The starting design is a 116-residue nanobody that sits against helices of an Acetobacteraceae transcriptional regulator and pairs with one of its strands.

Target: MDTERVARAISAAGGVGSLAQRIGITTQAISQWKRIPHLRVHDVAEATGIPLEELRPDLFRGVTVVRPEGEVVR

Starting nanobody: EVQLVESGGGLVQPGRSLTLSCAASGFSLGGGYSGWYRQAPGKQRELVAAISRRIISIADSVKGRFTISRDNAKNSIYLQMNSLRPEDTALYYCAATARGSDDGYWGQGTQVTVSS

Numbering is sequential along each chain and follows no antibody scheme. The binder's Tyr33, Tyr37, Ala95, Thr97 and Trp106 surround target Leu39. CDR2 meets target His42 and Glu46 and runs alongside target Thr64 and Val66, while CDR3 reaches target Gly24, Thr26 and Arg40. Every structure here is predicted, and every effect is computed from the modelled interface rather than measured. Each variant is compared with the parent sequence, the best design up to that point, and only improvements are carried forward.

## A59S

Q: Ala59 in CDR2 only grazes target Gly62 and Val63. Is binding lost with A59S?

A: No, predicted binding is preserved. Serine grazes the same residues, and its hydroxyl apparently finds no useful partner.

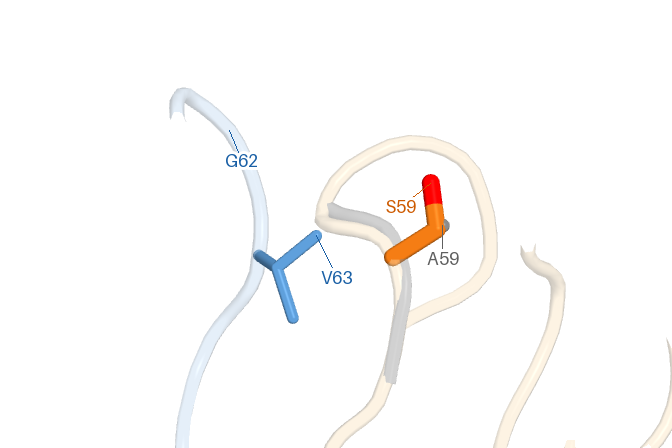
A59S near target Gly62 and Val63, with the old side chain gray, the new one orange and target residues blue. Here and below, any dashes link polar atoms that lie close in one sampled model; some don't hold up in repeat predictions, and the text doesn't count them.

## D102E

Q: Asp102 in CDR3 lies against target Thr26 and Ala29, hydrogen-bonds to Thr26's side chain and backbone, and bonds to target Arg40 through its own backbone. True or false: D102E would favor binding.

A: False; it is predicted to disfavor binding. Glu102 still reaches Ala29 and the Thr26 side chain, but the bond to Thr26's backbone goes, as do those from binder positions 102 and 103 to Arg40. With charge unchanged, the extra length probably displaces the loop.

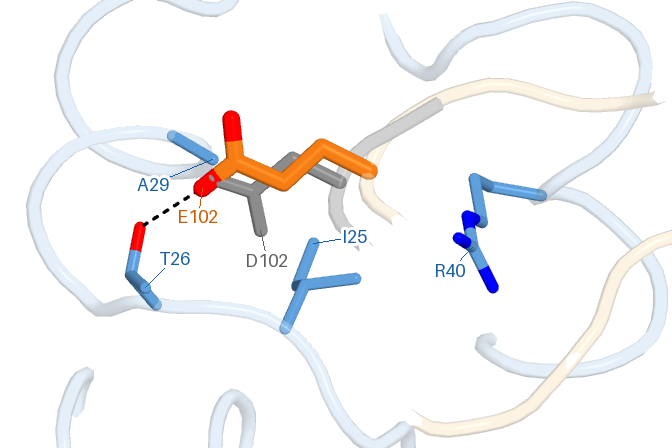
D102E with target Ile25, Thr26, Ala29 and Arg40.

## T97F

Q: Thr97 in CDR3 rests against target Leu39 and Arg40. What would T97F do to complex formation?

A: Complex formation is predicted to be strongly disfavored. Phe97 cannot be placed reliably, so its contacts are unknown. The ring may simply be too bulky for this space.

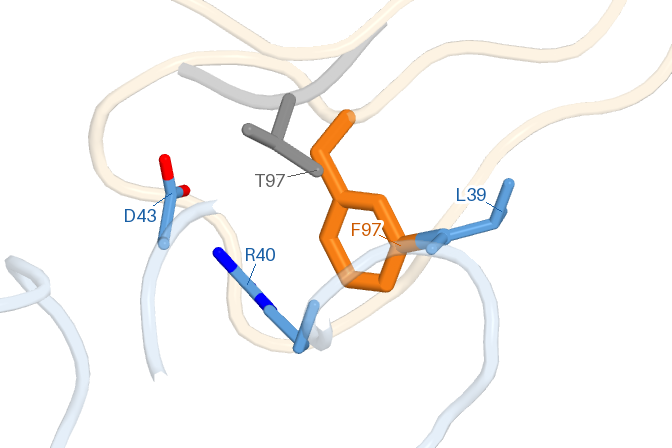
T97F with target Leu39, Arg40 and Asp43.

## I55L

Q: Ile55 in CDR2 contacts target His42, Glu46 and Val65. Does I55L cost any binding?

A: No, modelled binding is about the same. Leucine keeps Glu46 and Val65 but leaves His42, while binder Ile58 gains contact with target Thr64. A hydrophobic side chain of equal size seems an adequate substitute.

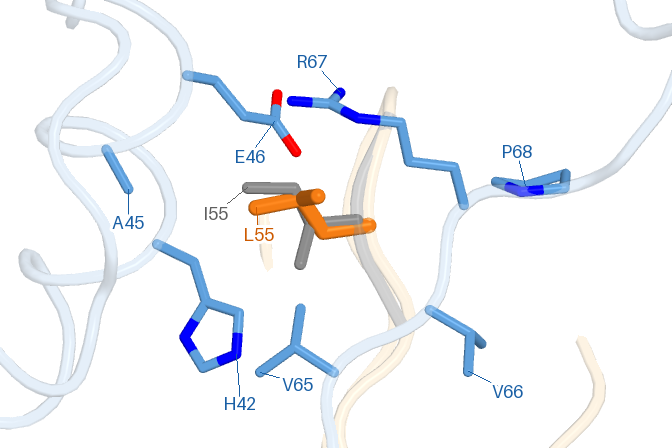
I55L among target residues including His42, Glu46 and Val65.

## A59N

Q: Binder Ala59 lies at the fringe of target Gly62 and Val63. True or false: relative to the parent sequence, A59N would favor binding.

A: False; binding is expected to be essentially unaffected. Asparagine stays just as peripheral. Binder Ile58 gains contact with target Thr64 and binder Ala50 loses target His42, changes that may offset each other.

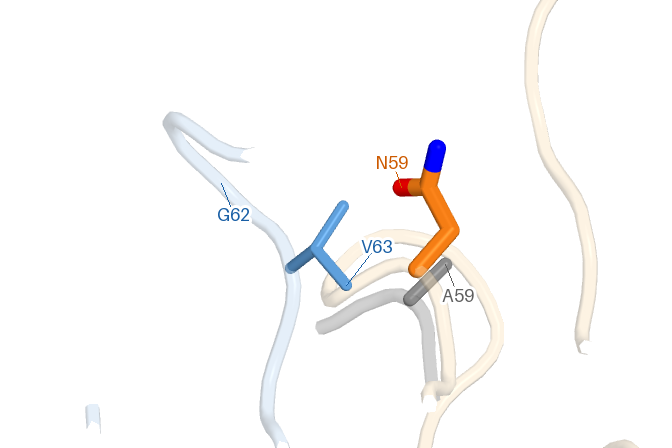
A59N beside target Gly62 and Val63.

## D103E

Q: Asp103 in CDR3 hydrogen-bonds through its backbone to target Arg40. How would D103E affect complex formation?

A: It is predicted to make little difference. The bond survives, although binder Ala50 loses contact with target His42. A longer side chain is probably tolerated because the main chain does the work here.

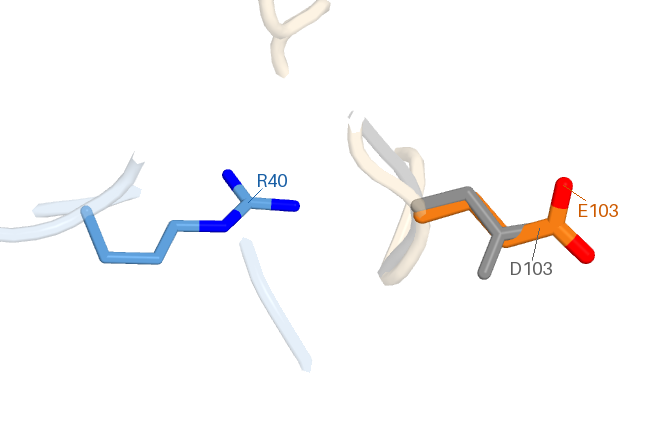
D103E beside target Arg40.

## I56T/S101Y

Q: Ile56 in CDR2 leans on target Val66 and pairs with its backbone, while the backbone of Ser101 in CDR3 bonds to target Arg40. Is binding lost with I56T/S101Y?

A: No, computed binding holds. Thr56 gives up the packing against Val66, but both positions keep their backbone hydrogen bonds, which likely matter more than these side chains.

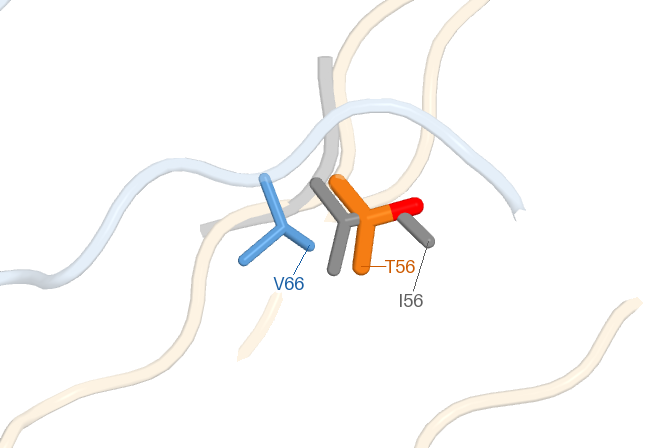
The I56T substitution beside target Val66.

## R54F/T97E

Q: Arg54 in CDR2 contacts target Glu46 and bonds to it through the backbone; binder Thr97 touches target Leu39 and Arg40. True or false: R54F/T97E would favor binding.

A: False; predicted binding weakens. Phe54 only brushes target Glu46, Arg67 and Pro68, and Glu97 brings a negative charge near target Asp43. Binder Tyr37, Ala50 and Ser52 also lose their respective interactions with target Leu39, His42 and Glu46. Charge repulsion and a looser hold on Glu46 are both plausible causes, and this variant cannot separate them.

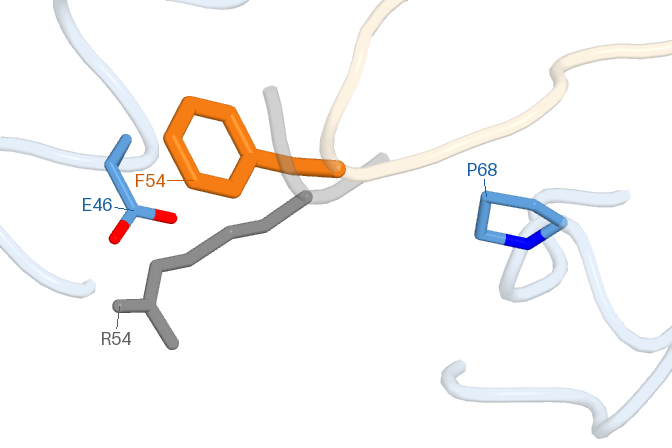
The R54F substitution with target Glu46 and Pro68.

## I56H

Q: Binder Ile56 meets target Val66 with both side chain and backbone. What do you predict for complex formation with I56H?

A: It is predicted to stay much the same. Histidine, like threonine, loses the packing but keeps the backbone pairing, and binder Ile55 picks up target Ala45. Strand pairing again appears to be this position's main job.

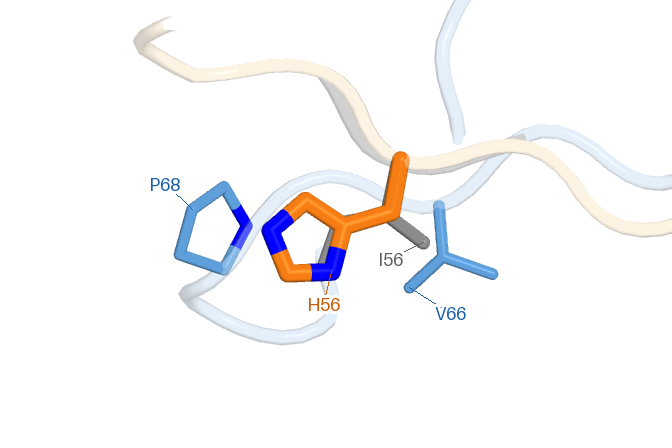
I56H with target Val66 and Pro68.

## S101P

Q: Binder Ser101 offers a backbone hydrogen bond to target Arg40. Is binding lost with S101P?

A: Yes, predicted binding declines. Proline loses that bond and only skims target Ala29. Binder Ala98 now bonds to Arg40, but binder Arg99 releases the backbone of target Gln21 and Arg22, and binder Asp102 that of target Thr26. Since tyrosine was tolerated here, proline's constrained backbone probably reshapes the loop.

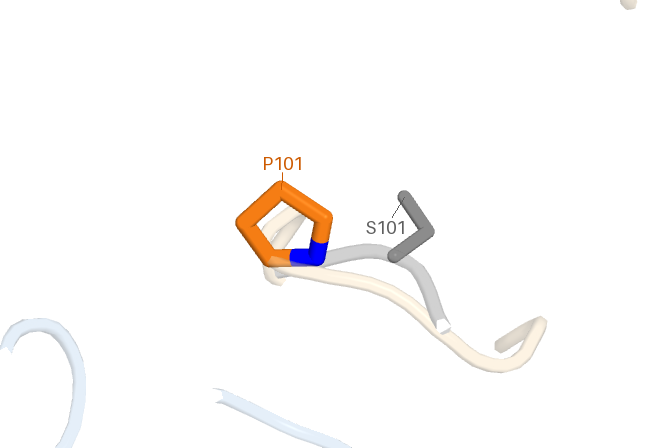
Close-up of S101P, with no target residue near enough to be drawn.

## Y33F

Q: Tyr33 in CDR1 sits against target Leu39 and His42. True or false: Y33F would favor binding.

A: True, according to the prediction, and Y33F enters the parent sequence. Phenylalanine keeps both contacts and adds a backbone hydrogen bond to target Asp43. Removing the hydroxyl may let the ring settle so that the main chain can reach this partner.

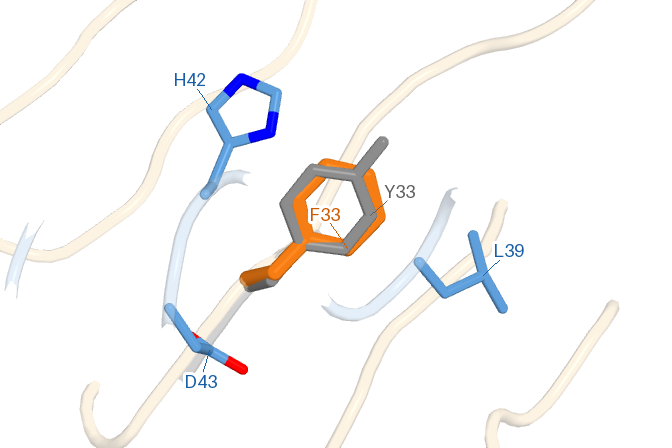
Y33F with target Leu39, His42 and Asp43.

## I55N/G100A

Q: Binder Ile55 now touches target His42 and Glu46, with a backbone bond to the latter, and Gly100 in CDR3 pairs with the backbone of target Gly24. How would I55N/G100A affect complex formation?

A: Complex formation is predicted to be disfavored. Ala100 keeps its bond, but Asn55 trades its helix contacts for target Val65. Binder Phe33, Ala50 and Arg99 lose their respective links to target Asp43, His42 and Gln21, and binder Arg54 nears the like-charged target Arg67. A polar residue may suit position 55 poorly, though the alanine could also contribute.

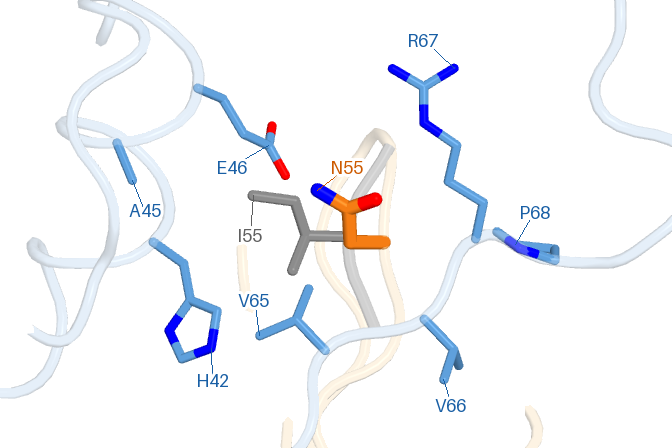
The I55N substitution among target residues including His42, Glu46 and Val65.

## G32S

Q: Gly32 in CDR1 makes only glancing contact with target Asp43. Is binding lost with G32S?

A: No, predicted binding improves, and G32S joins Y33F in the parent sequence. Serine's contact is equally faint, while binder Ile58 gains packing against target Thr64. These contacts do not clearly explain the gain; replacing a flexible glycine might steady CDR1.

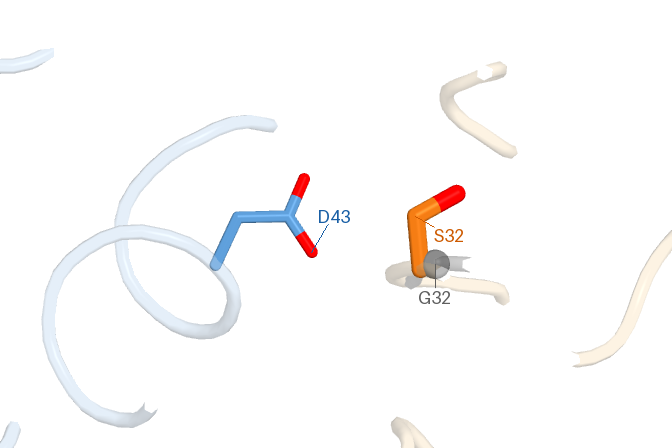
G32S beside target Asp43.

## I55V/D102H

Q: Binder Ile55 lies against target His42, Ala45 and Glu46, while binder Asp102 bonds to target Thr26 and Arg40 and touches target Ala29. True or false: I55V/D102H would favor binding.

A: False; modelled binding falls sharply. Val55 contacts target Val65 and Val66 instead of the helix, and His102 retains only Ala29. Among other shifts, binder Phe33 loses its bond to target Asp43. Losing the aspartate's hydrogen bonds is probably costly, as D102E suggested, but the shorter valine may share the blame.

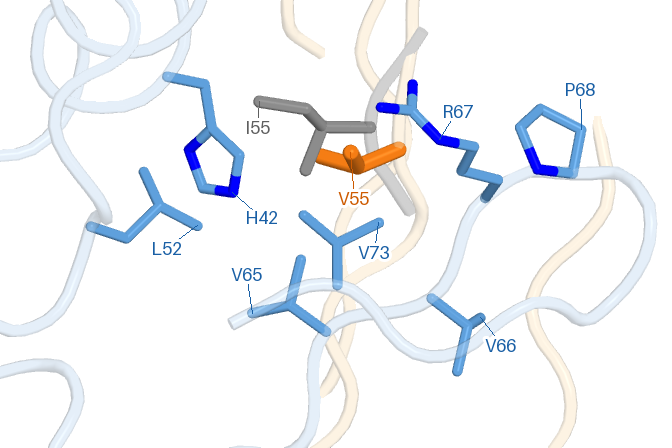
The I55V substitution among target residues including His42, Val65 and Val66.

## G31L/T97V

Q: Gly31 in CDR1 has no consistent target contact, while binder Thr97 touches target Leu39 and Arg40 and now hydrogen-bonds to target Asp43. What do you predict for complex formation with G31L/T97V?

A: It is predicted to be favored, and both substitutions pass into the parent sequence. Val97 keeps the packing without the hydrogen bond, Leu31 grazes Asp43, and binder Arg53 gains contact with target Glu46. Valine has threonine's shape and may suit the nonpolar Leu39 better, while leucine may stiffen CDR1. Neither can be credited alone.

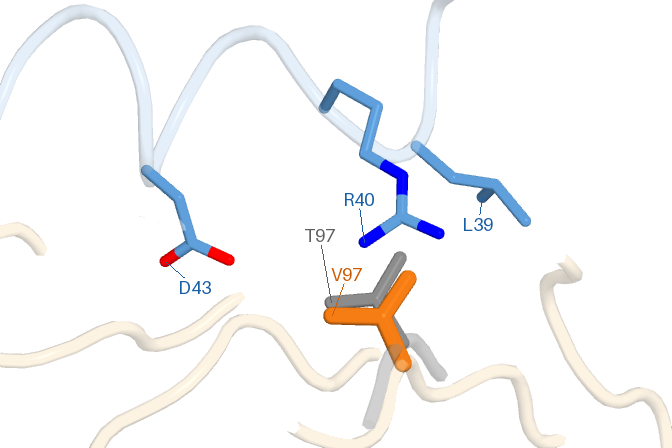
The T97V substitution with target Leu39, Arg40 and Asp43.

## F33Y

Q: Binder Phe33 rests on target Leu39 and His42, its backbone bonded to target Asp43. With its CDR1 neighbors now changed, is binding lost with F33Y?

A: Yes, predicted binding declines steeply, so Phe33 stays. Tyrosine keeps the ring contacts but loses the Asp43 bond. Binder Ser52 and Arg53 lose packing against target Glu46, and Ser52 replaces binder Ala50 at target His42. As before, the hydroxyl seems to interfere with how this region seats on the helix.

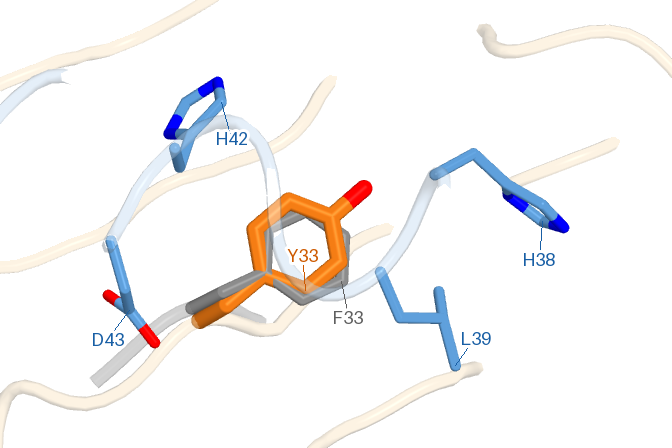
F33Y with target His38, Leu39, His42 and Asp43.

## The resulting design

The best design carries G31L/G32S/Y33F/T97V. It is predicted to bind far better than the starting nanobody, and its interface is modelled with confidence.

Final nanobody: EVQLVESGGGLVQPGRSLTLSCAASGFSLGLSFSGWYRQAPGKQRELVAAISRRIISIADSVKGRFTISRDNAKNSIYLQMNSLRPEDTALYYCAAVARGSDDGYWGQGTQVTVSS

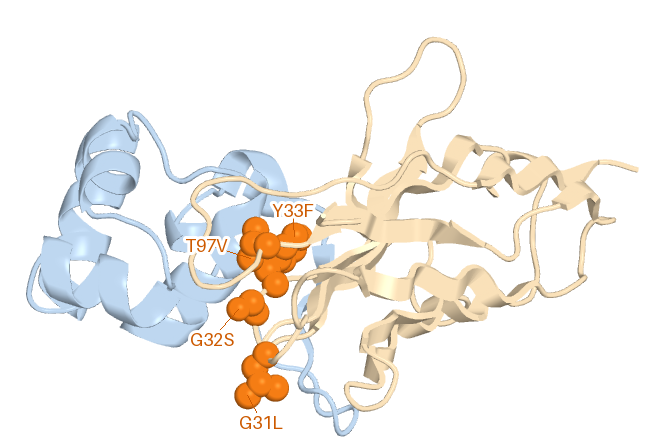
The final complex, with the target pale blue, the binder pale orange and side chains that differ from the start as orange spheres.

Around target Leu39 and His42, the predictions favor closely fitting nonpolar side chains: phenylalanine rather than tyrosine at binder position 33, and a compact residue such as valine at 97. Serine is favored over glycine at 32, and leucine at 31 is favored in combination with Val97. Beside target Glu46, binder position 55 does best with isoleucine or leucine. At target Thr26, the short aspartate at binder position 102 keeps a hydrogen-bond network that neither replacement matches.

Binder positions 56, 101 and 103 appear to work mainly through their backbones and, like the peripheral 59, tolerate some change without benefit. The predictions argue against phenylalanine at 97, proline at 101 and glutamate at 102. On the weaker evidence of paired substitutions, they also discourage an acidic residue at 97 near target Asp43, phenylalanine at 54, and a smaller or polar residue at 55.